Editing a minibinder against lumazine synthase

We begin with a helical minibinder of 86 residues that rests its first and fourth helices, along with the stretch around its second, against 6,7-dimethyl-8-ribityllumazine synthase from Dehalococcoides mccartyi. Every structure and binding outcome here is computed, not measured.

The starting binder: GREELDRKYRDMAYIVQDRRIELIKEGFYDDIINLSYEELFDLSEFDGLSEDELFELFDASRSIKEVYRIGMALQQLYFEKWMASR

The target: MGKEFSGVLNGQGLKIALVVSRFNEFITSKLLSGAKDSLERHGVSADNTDVAWVPGAFEIPLVAQKLAKSGRYDAVVCLGAVIRGSTPHFEYVSSEVSKGIARVGLDAGLPVIFGVITADSIEQAIERAGTKMGNKGFDAATQAIEVANLMKNLT

The binder's first helix runs past the target's Ile122, its loop from Ile83 to Ser86, and its Phe23. The fourth helix also meets the target's Phe23, along with Asn24 and Phe26. The stretch between them covers the target's Arg22, Trp53, Pro55 and Glu59. This design is our first running best.

Trial 1. R10L with I33K leaves the binder's predicted hold far looser than that of the running best. In the first helix, Arg10 lies against the target's Ile83, Arg84 and Ser121 and hydrogen-bonds to the Arg84 backbone, which a leucine side chain cannot do. Ile33, in a binder loop, rests on the target's Glu59 and Val63. The variant has no reliable pose, and either edit could be responsible.

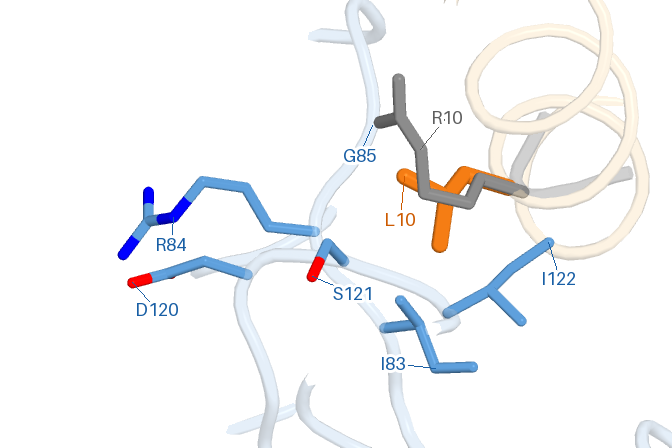
R10L beside the target's Ile83, Arg84 and Ser121, with the old side chain gray, the new one orange and target residues blue. The close-ups each come from a single predicted structure, whose polar contacts are dashed; only those that persist from model to model count as bonds in the text.

Trial 2. Owing to D18H and I33K, the modelled complex weakens. Asp18, in the first helix, only grazes the target's His89, and the new side chains cannot be placed with confidence. Both variants carrying Lys33 lose ground, hinting that a charge suits the spot by the target's Val63 poorly despite Glu59 nearby, but neither isolates it.

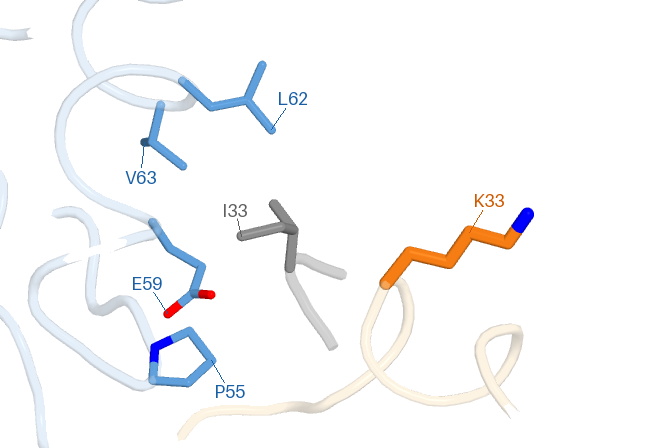
I33K near the target's Pro55, Glu59, Leu62 and Val63.

Trial 3. For the binder carrying V16K and F41V, predicted association is on par with the running best. In the first helix, Lys16 leans on the target's Phe23 as valine does, presumably through its hydrocarbon stem. In the second, Val41 gives up phenylalanine's packing against the target's Arg22 and Trp53, merely brushing Arg22. That loss seems tolerable, unless the edits offset each other. Neither is kept.

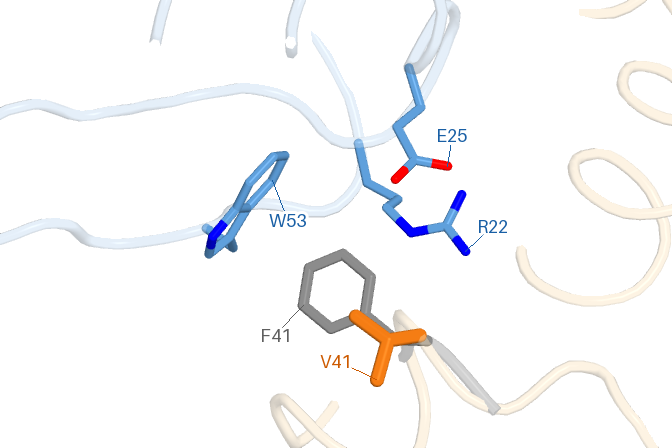
F41V beside the target's Arg22, Glu25 and Trp53.

Trial 4. The computed affinity conferred by Q17D and Q76W trails that of the running best. Gln17, in the first helix, lightly touches the target's Phe58 and Val93, while Gln76, in the fourth, has no lasting contact. A carboxylate near those hydrophobic residues could be costly, but without a dependable pose we cannot separate that from the tryptophan's effect.

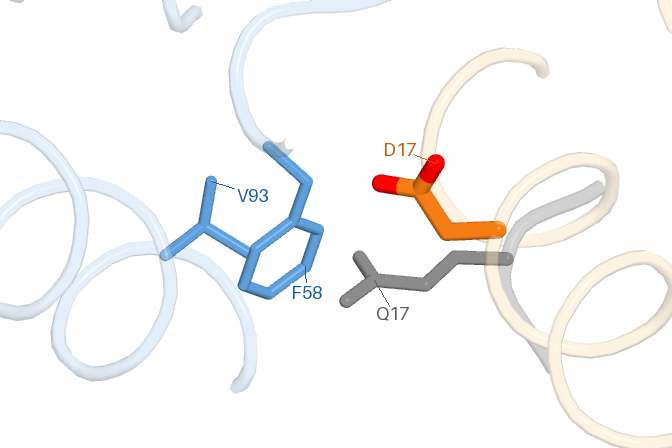
Q17D near the target's Phe58 and Val93.

Trial 5. In the predictions, R2K with D6F appears to compromise binding severely. Early in the first helix, Arg2 skims the target's Glu123 and Asp6 sits against its Ile122. Phenylalanine might seem a natural partner for isoleucine, yet the variant finds no convincing placement, so the contacts leave the cause open.

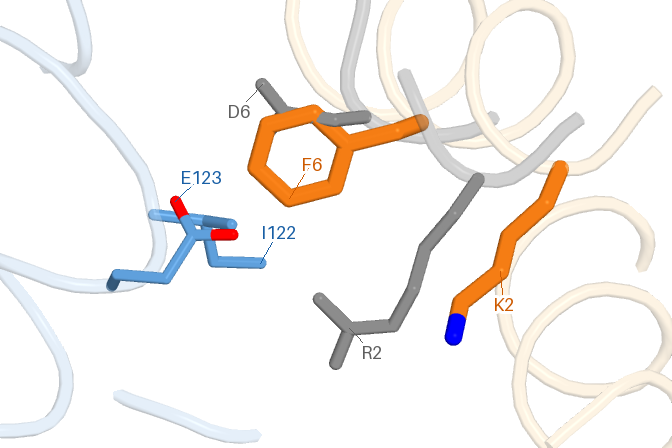
D6F and R2K beside the target's Ile122 and Glu123.

Trial 6. Benchmarked against the running best, the R86Y variant ranks about equally for predicted binding. The binder's last residue makes no steady contact as arginine and only just reaches the target's Glu123 as tyrosine, as befits a peripheral position. We stay with the starting design.

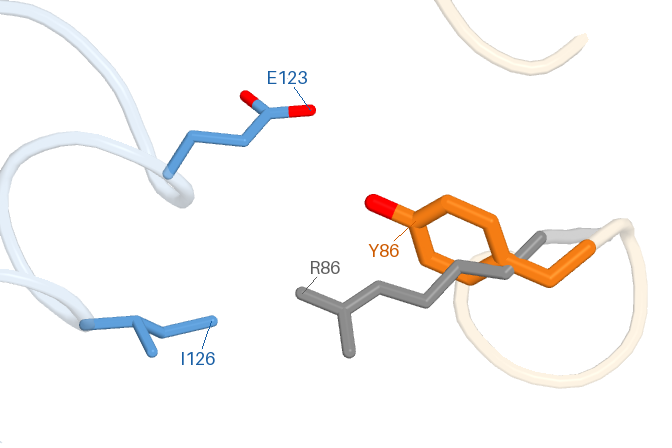
R86Y near the target's Glu123 and Ile126.

Trial 7. A13Y with V16W leaves the predicted hold tighter than that of the running best. Both first-helix positions touch the target's Phe23 before and after, and larger rings may cover it more fully, though we cannot credit either alone. Elsewhere, the binder's Asp6 gains a hydrogen bond to the target's Ile122 backbone, and the binder's Tyr68 trades its bond to the target's Glu59 for one to the Pro55 backbone. Both edits go forward.

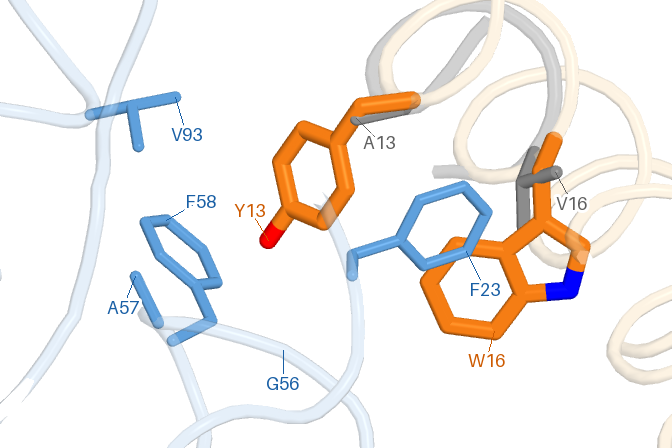
A13Y and V16W among the target's Phe23, Gly56, Ala57 and Phe58.

Trial 8. Owing to W16V and Q17I, the modelled complex strengthens. The binder's restored Val16 still meets the target's Phe23, and position 17 shifts its light touch from the target's Phe58 to Val93. Meanwhile, the binder's Tyr13 gains packing against the target's Gly56 and a hydrogen bond to the Ala57 backbone. Perhaps its new neighbors let the tyrosine settle more snugly. This becomes the running best.

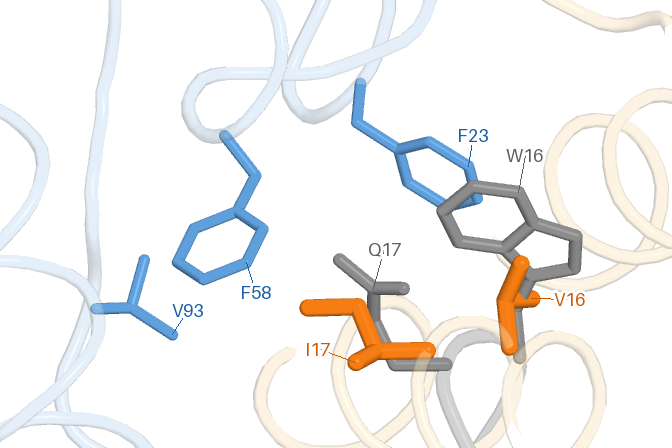
W16V and Q17I beside the target's Phe23, Phe58 and Val93.

Trial 9. For the binder carrying F41D, predicted association is disfavored relative to the running best. Asp41 forms a salt bridge with the target's Arg22, but both it and the binder's Leu40 lose touch with the target's Trp53. Recall that valine also gives up the ring's packing, at no apparent cost. The likelier trouble is therefore the charge, or the disturbance to Leu40.

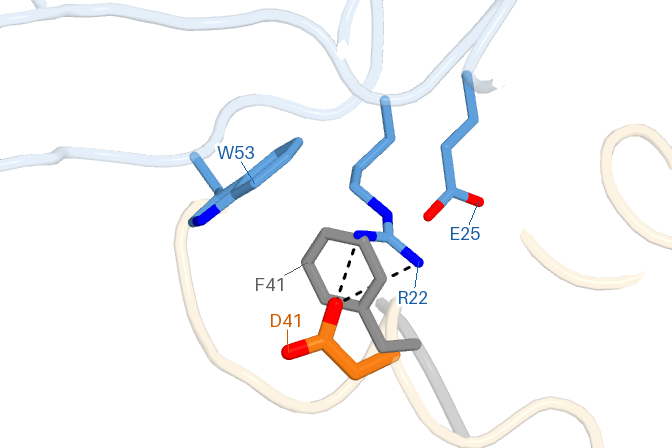
F41D beside the target's Arg22, Glu25 and Trp53.

Trial 10. The expected affinity conferred by Y13A and Y14F falls far behind that of the running best. The binder's Ala13 still touches the target's Phe23 but loses Gly56 and the hydrogen bonds to the Ala57 and Phe58 backbone. Next door, Phe14 keeps its packing against the target's Gly85, His89 and Val93, but lacks the hydroxyl that bonds to the Ile83 backbone. Losing these polar anchors plausibly explains the drop, in unknown shares.

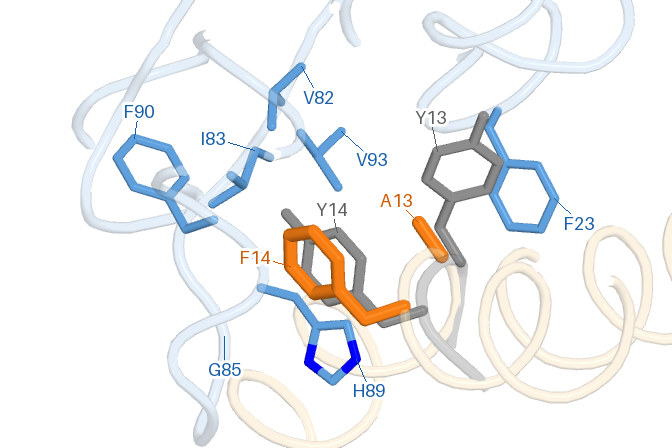
Y14F and Y13A with the target's Phe23, Ile83, Gly85, His89 and Val93.

Trial 11. By the computation, I32V appears to boost binding. This binder loop residue rests on the target's Pro55 and Glu59 with either side chain. Farther off, the binder's Asp11 picks up the target's Gly85, and its Trp82 the target's Ile126. The smaller residue may let the binder seat differently, but the local contacts do not explain the gain. We keep the edit.

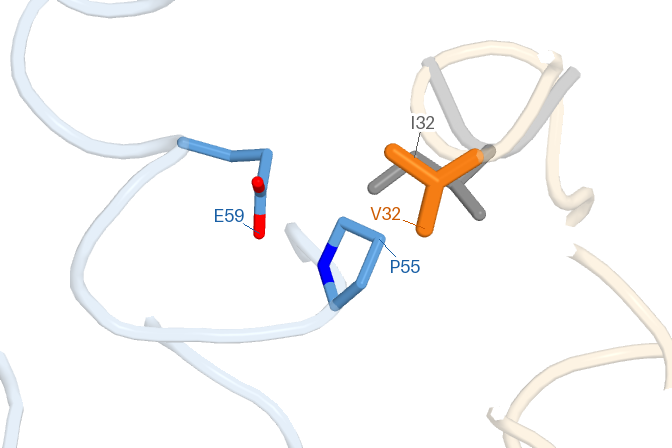
I32V against the target's Pro55 and Glu59.

Trial 12. Set against the running best, the G71W variant ranks far lower for predicted binding. Gly71, in the fourth helix, is just within reach of the target's Phe23, which the binder's Tyr68, Met72 and Gln75 already surround. No trustworthy pose emerges, and a reasonable guess is that tryptophan has no room.

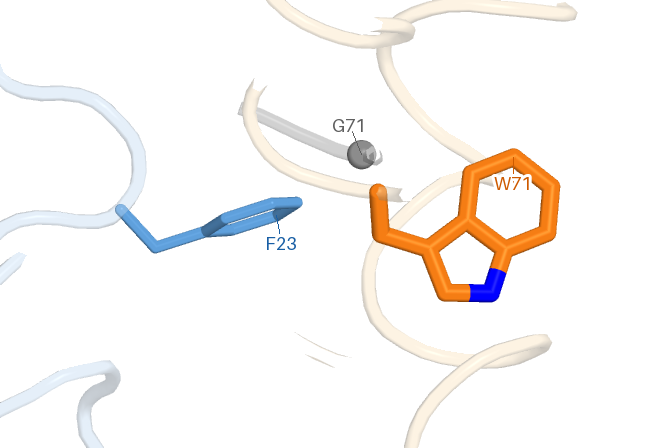
G71W beside the target's Phe23.

Trial 13. Y13A with F41D leaves the predicted hold far looser than that of the running best. The binder's Ala13 again forfeits the bonds to the target's Ala57 and Phe58 backbone. Its Asp41 pairs with the target's Arg22 but sits near the like-charged Glu25, and the binder's Leu40 again leaves the target's Trp53. F41D alone costs less, albeit before I32V, which suggests that Tyr13 matters in its own right.

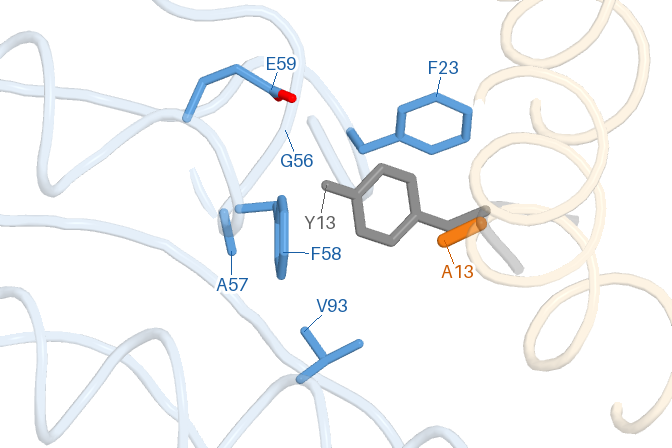
Y13A near the target's Phe23, Gly56, Ala57 and Phe58.

Trial 14. Owing to Q75Y and F79I, the modelled complex weakens sharply. In the fourth helix, Gln75 hydrogen-bonds to both the backbone and side chain of the target's Asn24. Tyr75 lies against the target's Phe23 and Asn24 but bonds to the Glu25 backbone instead. The binder's Ile79 loses phenylalanine's contact with the target's Phe26. Either the polar match or the aromatic pairing could be the greater loss.

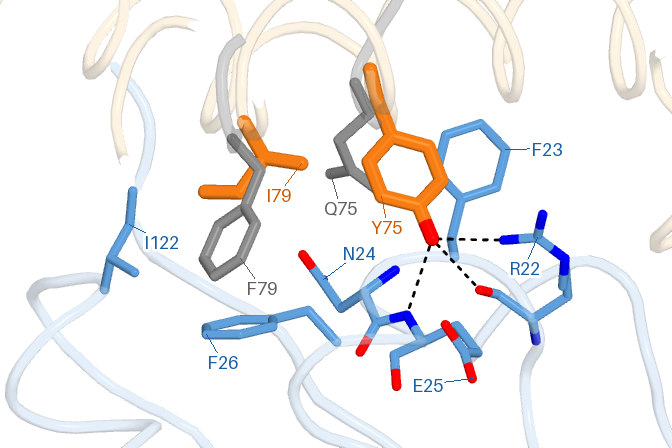
Q75Y and F79I along the target's Phe23, Asn24, Glu25 and Phe26.

Trial 15. For the binder carrying L35Q and F41W, predicted association is strongly disfavored relative to the running best. In the binder's loop, polar Gln35 loses leucine's contact with the target's Pro55. Trp41 retains the target's Arg22, Glu25 and Trp53 and adds a backbone hydrogen bond to Arg22, yet the binder's Leu40 stops packing against Arg22 and Trp53. Lost hydrophobic cover, crowding or both may outweigh the new bond.

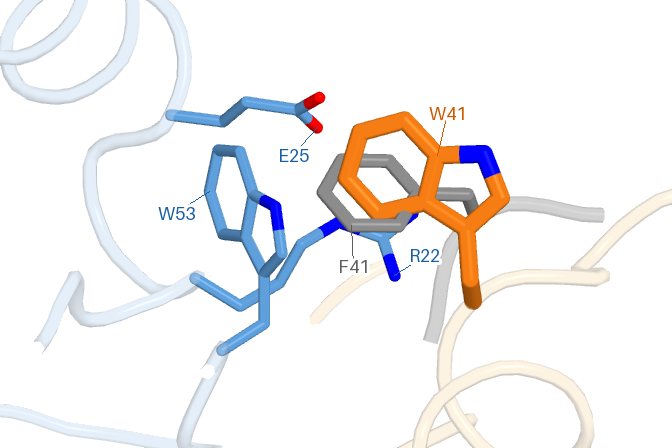
F41W beside the target's Arg22, Glu25 and Trp53.

The overall best is the design from trial 11, which carries A13Y, Q17I and I32V and is predicted to bind far better than the start.

Its sequence: GREELDRKYRDMYYIVIDRRIELIKEGFYDDVINLSYEELFDLSEFDGLSEDELFELFDASRSIKEVYRIGMALQQLYFEKWMASR

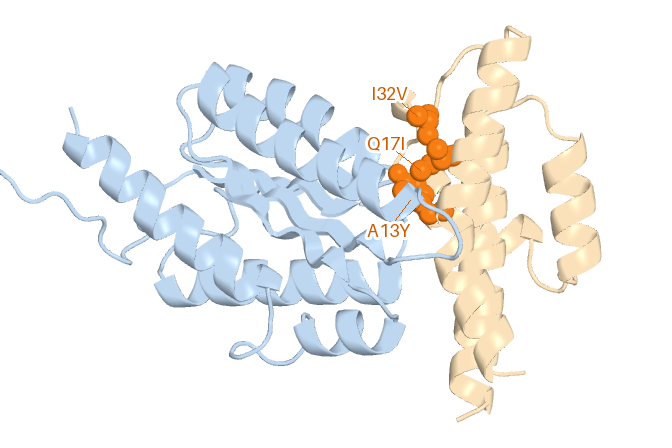
The whole final complex, with the target pale blue, the binder pale orange and the side chains changed by A13Y, Q17I and I32V as orange spheres.

So what does this target want? The predictions favor hydrophobic cover around its Phe23 and Pro55, anchored by hydrogen bonds to its backbone. On the binder's first helix, that means tyrosines at 13 and 14, with firmer evidence for 13, and valine at 16 paired with isoleucine at 17. In the middle stretch, they favor valine at 32 and nonpolar side chains at 33, 35, 40 and 41. They also favor keeping the binder's Asp6, Arg10, Gln75 and Phe79, though each is changed only alongside another edit. They disfavor aspartate at binder position 41 despite its salt bridge, tryptophan at 71 and, less certainly, lysine at 33 or aspartate at 17.